User: Here are the target, a FYVE-type zinc finger domain-containing protein from Oryzias, and a 93-residue minibinder.

Target: GVINTGNQWRTEDPLQKKLQVCETEILELKTRIKREDIKRELLGNRTSLTESHCIRCLQAFKFLVNIKRQCLDCQLYVCRSCSHFNKNEQGWLCDPCHMTR

Starting binder: NSEFEEELAGNKGQLEIIQLAEESGYTELAKELREEYKENIKLSKKYSKILKKVLKKPKSERKKEIKKLVKELKKLGLSEEQVEEFKEIVRKL

The predicted pose of the binder on its target:
């Protein structure tokens, strides 16, 4: 709610402020999910693209500089920048799959 | 040679992705990808020239060329981790 302190109007209820931050974070997460869906749509089931480009950043794999890795969980190909090595399972996880664990 | 052919195929695929994004109405994504593509092509040309100099040497003479490669890679802004990974891959060639 709005707290009236004379002629200064503030939405300075600490709970209200926390709710606004959470709503912003939820919107940001929805935007990120939508962008991941767009990237999947663009590459689709085109094997020539999904095996030659990182599904997370859409950059081409390049010999010696940007090597492809296959995510243990989603099986999609990702680059070094978009993946994390999992020592326990001796394999790579893309950023979204790593965060889901 | 086949390794460079894969890199050329990846560049062609990148242009295809950019075109698909434009055709699908994702104009801001296409713009971002075009700018990244332009920068990546410039960097790829620099890397390719350096790598070709190393690979033209017989393996017994590559140790000095790898040191020069490391120096050039650091000038291009690669981290120490990226340089070490690159060195390991080149050593296997």
């Amino acid at each position: 709610g709005v707290i009236n302190t004379g002629n200064q109007w503030r939405t300075e209820d600490p709970l209200q402020k926390k709710l606004q931050v959470c709503e912003t974070e939820i919107l940001e997460l929805k935007t990120r999910i939508k962008r991941e869906d767009i990237k999947r749509e663009l590459l689709g089931n085109r094997t020539s693209l999904t095996e030659s480009h990182c599904i997370r950043c859409l950059q081409a794999f390049k010999f010696l500089v940007n090597i492809k890795r296959q995510c243990l969980d989603c099986q999609l190909y990702v680059c070094r920048s978009c993946s994390h090595f999992n020592k326990n399972e001796q394999g790579w996880l893309c950023d979204p799959c790593h965060m889901t664990r | 040679n086949s390794e460079f052919e894969e890199e050329l195929a990846g560049n062609k695929g990148q242009l295809e992705i950019i075109q698909l994004a434009e055709e699908s109405g994702y104009t801001e994504l296409a713009k971002e990808l075009r700018e990244e593509y332009k920068e990546n092509i410039k960097l790829s040309k620099k890397y390719s020239k350096i790598l070709k100099k190393v690979l033209k040497k017989p393996k017994s003479e590559r140790k000095k060329e790898i040191k020069k490669l490391v120096k050039e890679l650091k000038k291009l802004g690669l981290s120490e981790e990226q340089v070490e990974e690159f060195k390991e891959i080149v050593r296997k060639l």

Where do they meet?

Expert: The binder's helix 1 lies against target Leu43, Leu49 and His53, and its helix 2 runs past target Arg35, Leu58, Gln59 and Lys62. Helix 4 meets the target's greasy Leu64 and its positively charged Arg69 and Arg80. All structures and binding outcomes here are computed predictions, not measurements.

User: The opening round changes the binder's helix 1 with Glu3Lys + Gly13Ile. What happens?

Expert: Predicted binding is reduced, so the starting design remains the current lead. Glu3 rests on target Phe63, and Gly13 just grazes target Leu49 and His53. The variant cannot be placed reliably, leaving it unclear which substitution is responsible.

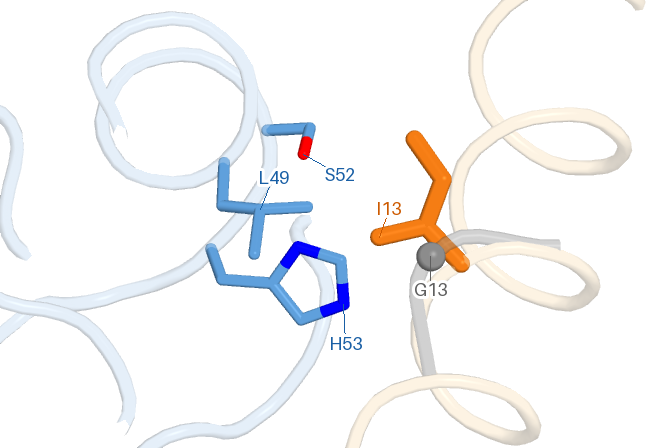
Gly13Ile near target Leu49, Ser52 and His53, with the old side chain gray, the new one orange and target residues blue. In every panel, a dashed line is a polar contact in that particular model; the text follows the consensus of the predictions, so the two can differ.

User: What about Leu33Asn + Ser44Leu, in helix 2?

Expert: The pair ranks worse, with no dependable binding arrangement. In the current lead, Leu33 sits against target Leu58, while Ser44 brushes target Lys62. Polar asparagine may suit that leucine poorly, though neither substitution is tested alone.

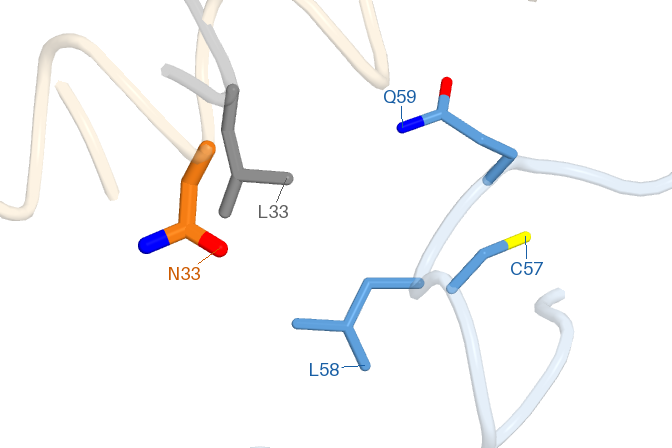
Leu33Asn near target Cys57, Leu58 and Gln59, with the variant laid onto the earlier design's pose.

User: And Glu36Gly + Phe86Gln?

Expert: Predicted binding is essentially unchanged, and the current lead stays. Glycine gives up Glu36's hydrogen bond to target Gln59. In helix 4, Gln86 keeps phenylalanine's contact with target Leu64 and adds a hydrogen bond to its backbone. The effects may cancel, or both may be small.

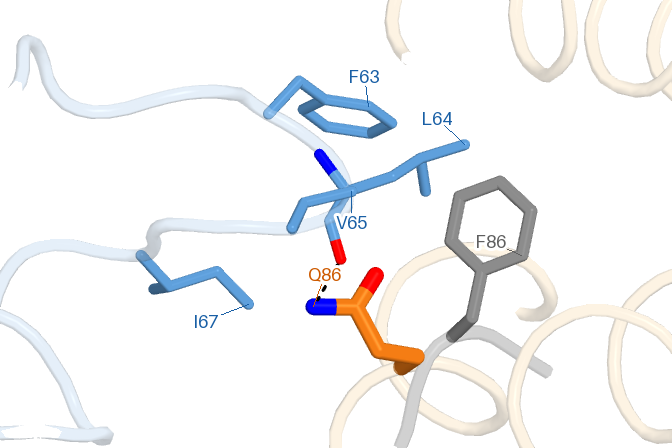
Phe86Gln beside target Phe63, Leu64, Val65 and Ile67.

User: How does Gly10Asn fare?

Expert: It is more likely to bind, by the model, and becomes the current lead. Asn10 keeps glycine's backbone hydrogen bond to target His53 and adds one to the backbone of target Phe61. Its small amide probably helps by satisfying an exposed backbone group. Elsewhere, binder Ser44 gains a hydrogen bond to target Lys62, and binder Phe86 reaches target Val65.

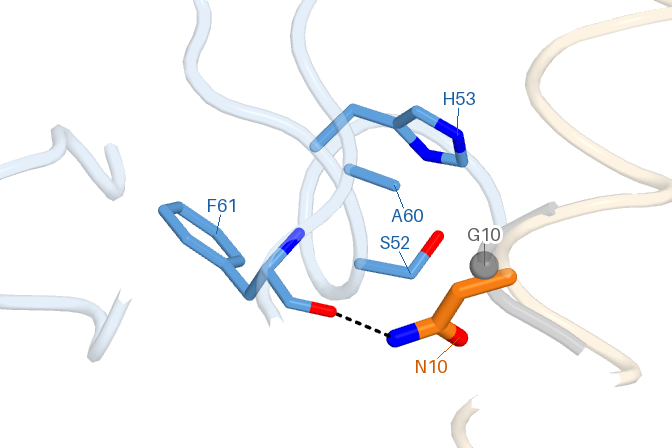
Gly10Asn with target Ser52, His53, Ala60 and Phe61.

User: What does Glu3Ser + Gly13Ala do?

Expert: Predicted binding is sharply reduced, and no trustworthy complex emerges. Serine shortens the side chain that rests on target Phe63, while alanine adds a methyl group beside target Leu49 and His53. These light contacts do not explain so large a drop.

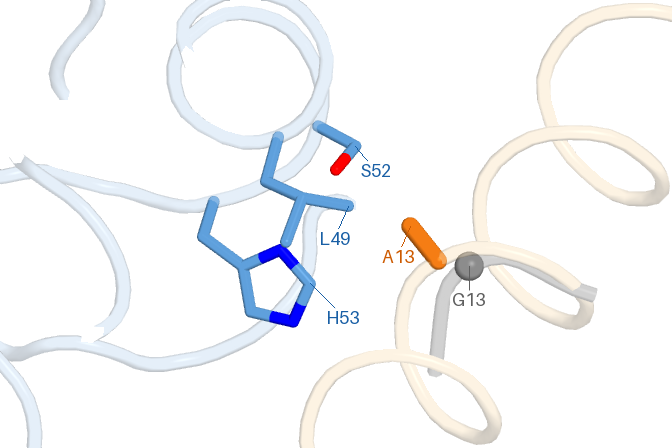
Gly13Ala near target Leu49, Ser52 and His53.

User: And Gly13Tyr by itself?

Expert: It ranks far worse, without a settled position on the target. This time position 13 alone is responsible. Glycine presumably lets helix 1 lie close to target Leu49 and His53, where a rigid ring would be hard to accommodate.

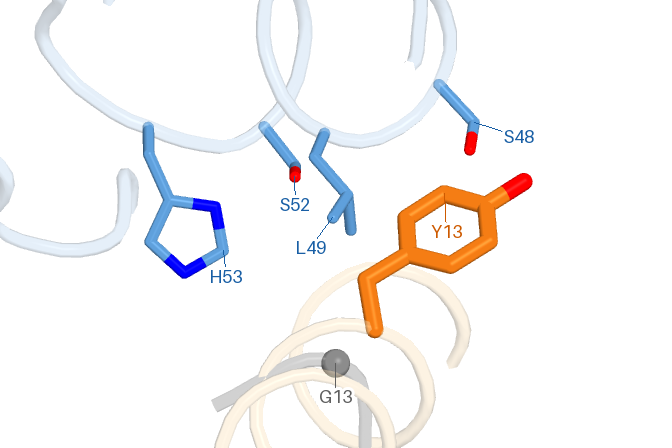
Gly13Tyr near target Ser48, Leu49, Ser52 and His53.

User: What comes of Gln82Leu, in helix 4?

Expert: By the model, it is less likely to bind. Both side chains only skim target Arg80, so leucine finds no new greasy partner. The hydrogen bond from binder Ser44 to target Lys62 also disappears, for no evident local reason.

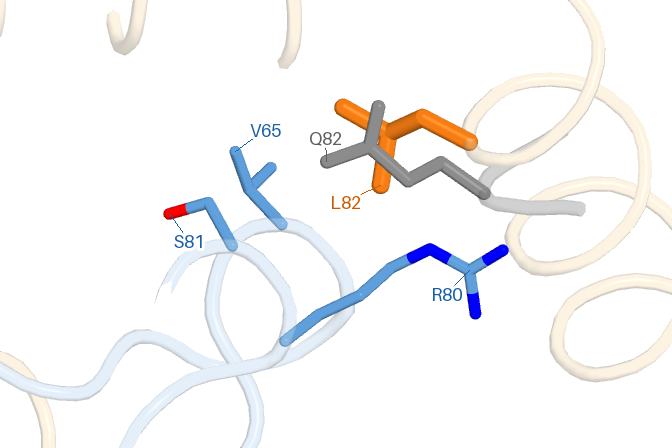
Gln82Leu near target Val65, Arg80 and Ser81.

User: How about Glu7Tyr?

Expert: This ranks worse. Tyrosine leans on target Lys62 as glutamate does, but binder Gln14, Ser44 and Phe86 lose contacts with target His53, Lys62 and Val65, respectively. The bulky ring may nudge the binder out of place.

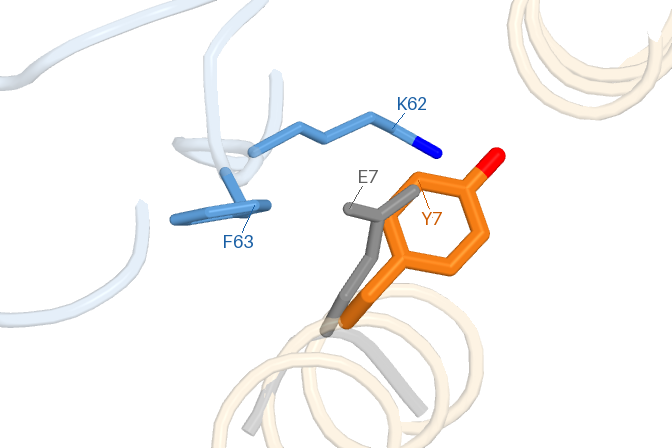
Glu7Tyr beside target Lys62 and Phe63.

User: What is the result for Leu20Glu, further along helix 1?

Expert: Predicted binding is reduced. Leu20 lies along target Arg46, whereas glutamate forms a salt bridge with it, hydrogen-bonds to target Asn45 and touches target Leu42. Other contacts appear too, but binder Ile17, Phe86 and Leu93 lose touch with target Leu43, Val65 and Phe63, respectively. Exposed polar contacts seem not to repay that lost hydrophobic packing.

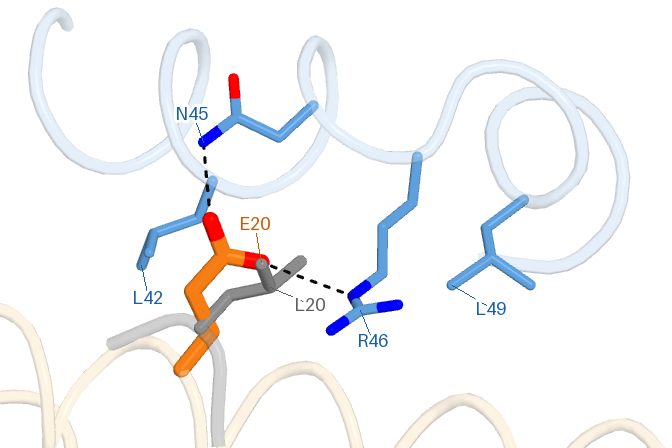
Leu20Glu with target Leu42, Asn45, Arg46 and Leu49.

User: What happens with Ile17Tyr + Glu36Tyr?

Expert: The design is much less likely to bind, by the model, and its placement is uncertain. In the current lead, Ile17 nestles among target Leu43, Leu49, His53 and Leu58, and Glu36 hydrogen-bonds to target Gln59. A stiff ring could crowd either spot.

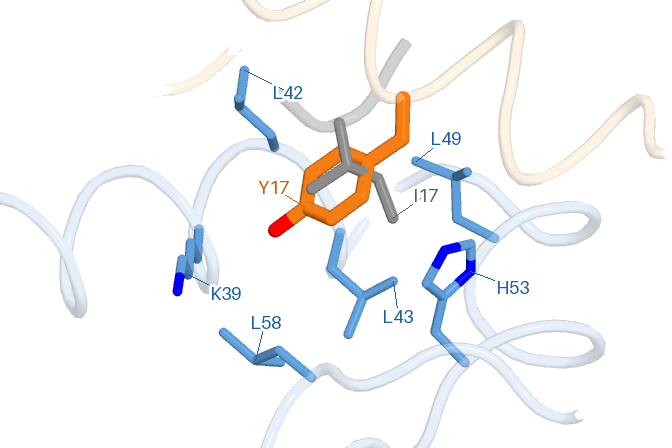
Ile17Tyr among target Lys39, Leu42, Leu43, Leu49, His53 and Leu58.

User: And Gly13Met + Leu93Arg?

Expert: It ranks worse. Met13 makes fuller contact with target Leu49 and His53 than glycine, so a flexible side chain can fit here. At the binder's tail, however, Arg93 gives up leucine's hold on target Phe63, and binder Phe86 leaves target Val65. Those losses may matter, but the substitutions cannot be separated.

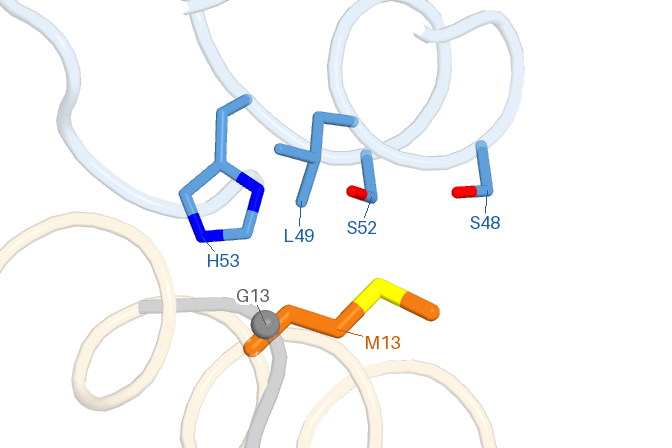
Gly13Met with target Ser48, Leu49, Ser52 and His53.

User: What does Gln14Leu + Ser24Gly give?

Expert: Predicted binding is greatly reduced, leaving no credible arrangement. Gln14 hydrogen-bonds to target His53 and to the backbone of target Leu58 and Ala60, which a leucine side chain cannot do. Ser24 hardly reaches target Leu42. Losing glutamine is the likelier cause, although glycine could also loosen helix 1.

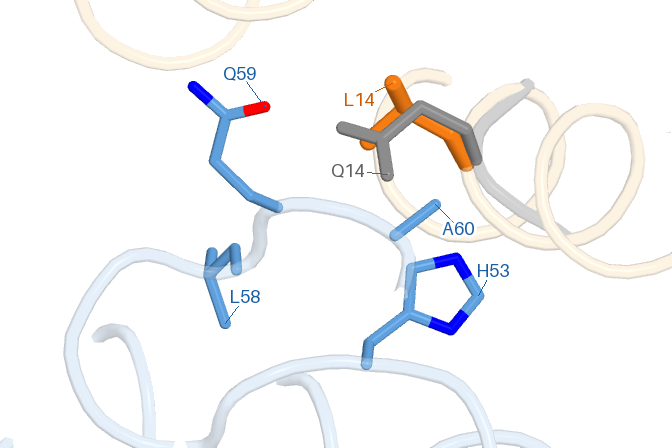
Gln14Leu near target His53, Leu58, Gln59 and Ala60.

User: How does Glu7Asn + Asn40Asp compare?

Expert: Predicted binding is improved, and both substitutions join Asn10 in the current lead. Asn7 keeps glutamate's contact with target Lys62, reaches target Phe63 and hydrogen-bonds to its backbone. Asp40 trades a hydrogen bond to target Gln59 for a salt bridge with target Lys62. Either short polar side chain could supply the gain, which comes despite binder Phe86 leaving target Val65.

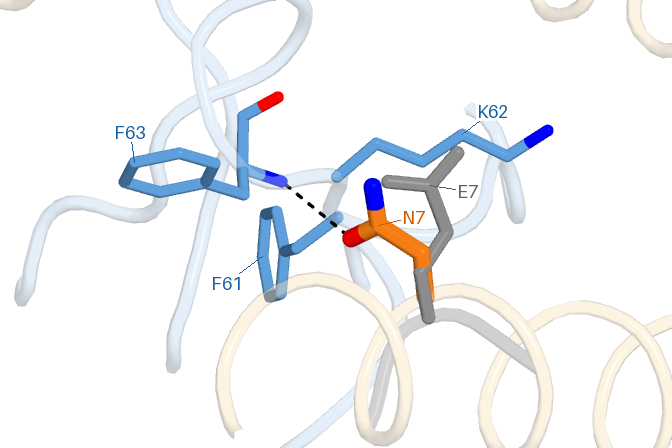
Glu7Asn with target Phe61, Lys62 and Phe63.

User: What about Glu3Trp + Leu33His?

Expert: The model finds it less likely to bind. Trp3 still rests on target Phe63, and His33 keeps leucine's contact with target Leu58 while adding a hydrogen bond to target Gln59. Binder Leu93 slips off target Phe63, but the contacts offer no clear explanation.

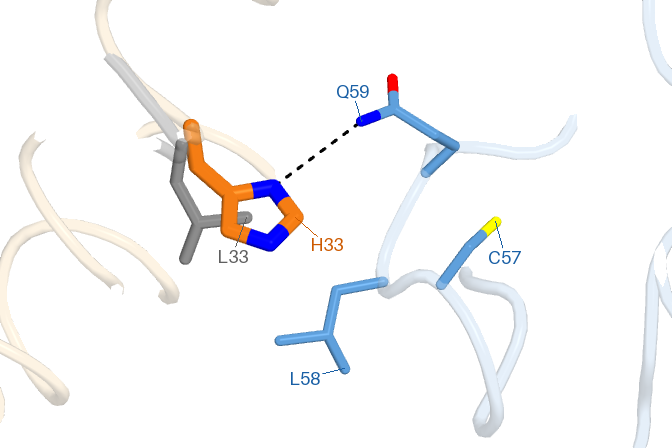
Leu33His beside target Cys57, Leu58 and Gln59.

User: And Glu36Asp?

Expert: It ranks about level and is not kept. The shorter acid still hydrogen-bonds to target Gln59. Together with the earlier glycine variant, this suggests that position 36 tolerates a smaller residue.

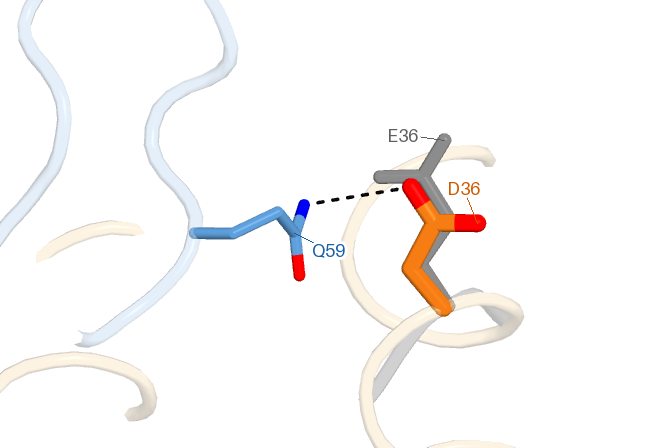
Glu36Asp beside target Gln59.

User: What is the outcome of Asp40Ala + Glu85Lys?

Expert: It ranks far worse. Ala40 loses the salt bridge to target Lys62. Lys85 still touches target Ile67 but loses glutamate's bridges to target Arg69 and Arg80, bringing a like charge toward them. Binder Leu51 and Leu93 also leave target Leu64 and Phe63. Disrupted charge pairing is a plausible cause, with each substitution's share unknown.

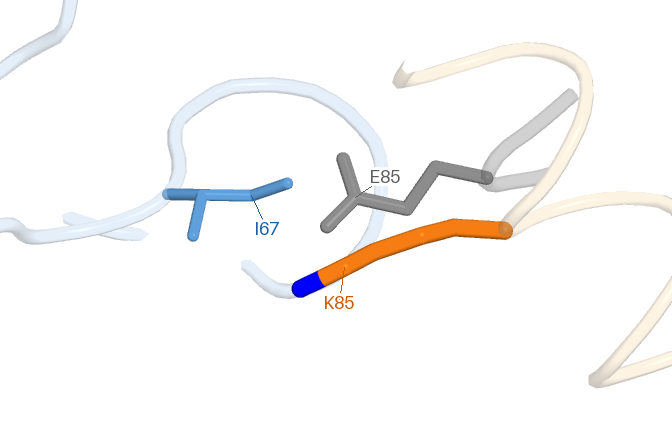
Glu85Lys beside target Ile67, with the old binder laid onto the new pose.

User: How does Glu3Asp + Tyr26His do?

Expert: Predicted binding holds roughly steady, so the current lead stands. Asp3 keeps the contact with target Phe63. In the loop after helix 1, His26 stays against target Ile38 but lacks tyrosine's hydrogen bond to target Glu41, which therefore looks dispensable.

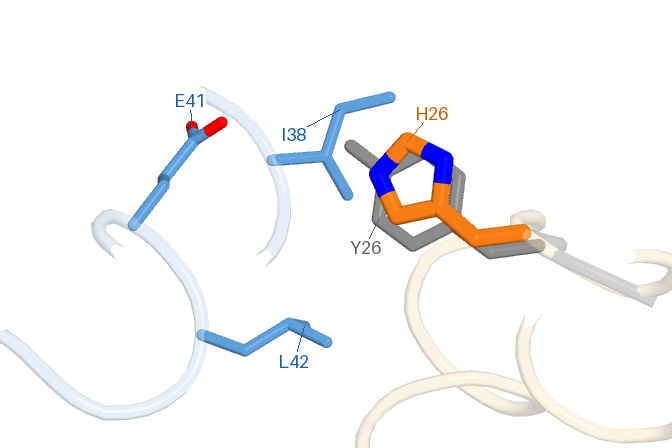
Tyr26His near target Ile38, Glu41 and Leu42.

User: And Leu29Arg + Glu32Lys, in helix 2?

Expert: This pair is far less likely to bind, by the model, and yields no reliable complex. Leu29 sits loosely among target Arg35, Ile38, Leu42 and Leu58, while Glu32 forms a salt bridge with that arginine. Adding positive charges beside it probably causes repulsion, and Arg29 may also suit its greasy surroundings poorly.

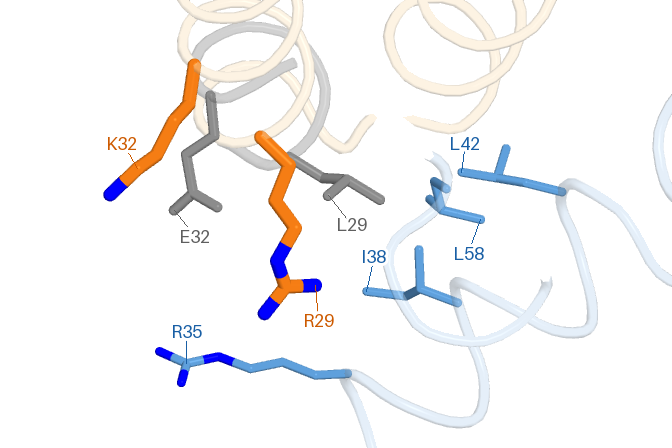
Leu29Arg and Glu32Lys near target Arg35, Ile38, Leu42 and Leu58.

User: What happens with Ile17Met + Leu51Tyr?

Expert: Predicted binding is greatly improved, making this the current lead. Met17 keeps isoleucine's contacts with target Leu43, Leu49 and His53 and extends to target Leu42, perhaps because a flexible chain can follow that surface. In helix 2, Tyr51 lies against target Leu64, as leucine does.

The whole binder also shifts. Its Glu6, Asn10 and Gln14 settle against target Lys68, Phe61 and Ala60, respectively, while Asn7 and Asn10 lose their hydrogen bonds to target Phe63 and His53. The gain may come from either substitution or from the new fit they produce together.

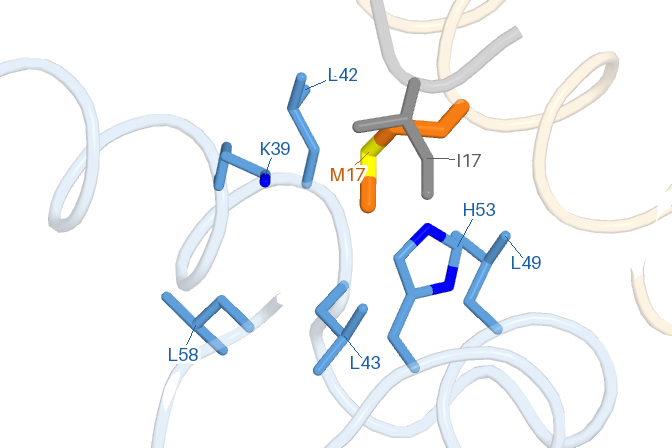
Ile17Met among target Lys39, Leu42, Leu43, Leu49, His53 and Leu58.

User: Which design is best overall?

Expert: The one carrying Glu7Asn + Gly10Asn + Ile17Met + Asn40Asp + Leu51Tyr. It ranks far better than the starting design, and its interface is predicted with confidence.

Its sequence: NSEFEENLANNKGQLEMIQLAEESGYTELAKELREEYKEDIKLSKKYSKIYKKVLKKPKSERKKEIKKLVKELKKLGLSEEQVEEFKEIVRKL

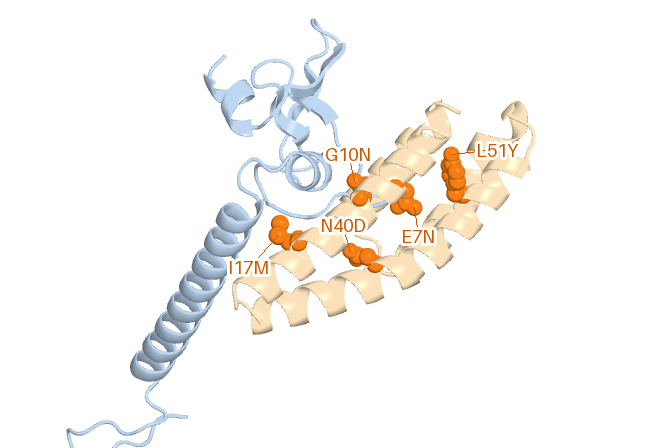
The whole final complex, with the target pale blue, the binder pale orange and side chains that differ from the start as orange spheres.

User: So what does this target want from a binder?

Expert: The predictions favor covering two hydrophobic patches. Target Leu42, Leu43 and Leu49, with neighboring His53, take an aliphatic side chain at binder position 17, methionine in the best design. Target Phe63, Leu64, Val65 and Ile67 are covered by aromatic and aliphatic residues, chiefly binder Tyr47, Tyr51, Phe86 and Ile89.

Around those patches, they favor acids facing the target's positive charges: binder Glu32 at target Arg35, Asp40 at target Lys62, and Glu85 and Glu88 at target Arg69 and Arg80. Along helix 1, the preferred pattern is small amides at 7 and 10, glycine at 13, glutamine at 14 and leucine at 20. Several of these preferences rest on paired substitutions or contacts alone, so they are tentative.

The predictions disfavor tyrosine at binder positions 7 and 13, and leucine at 82. They also argue against positive charges at 29, 32 and 85, and against trading hydrophobic packing for extra polar contacts.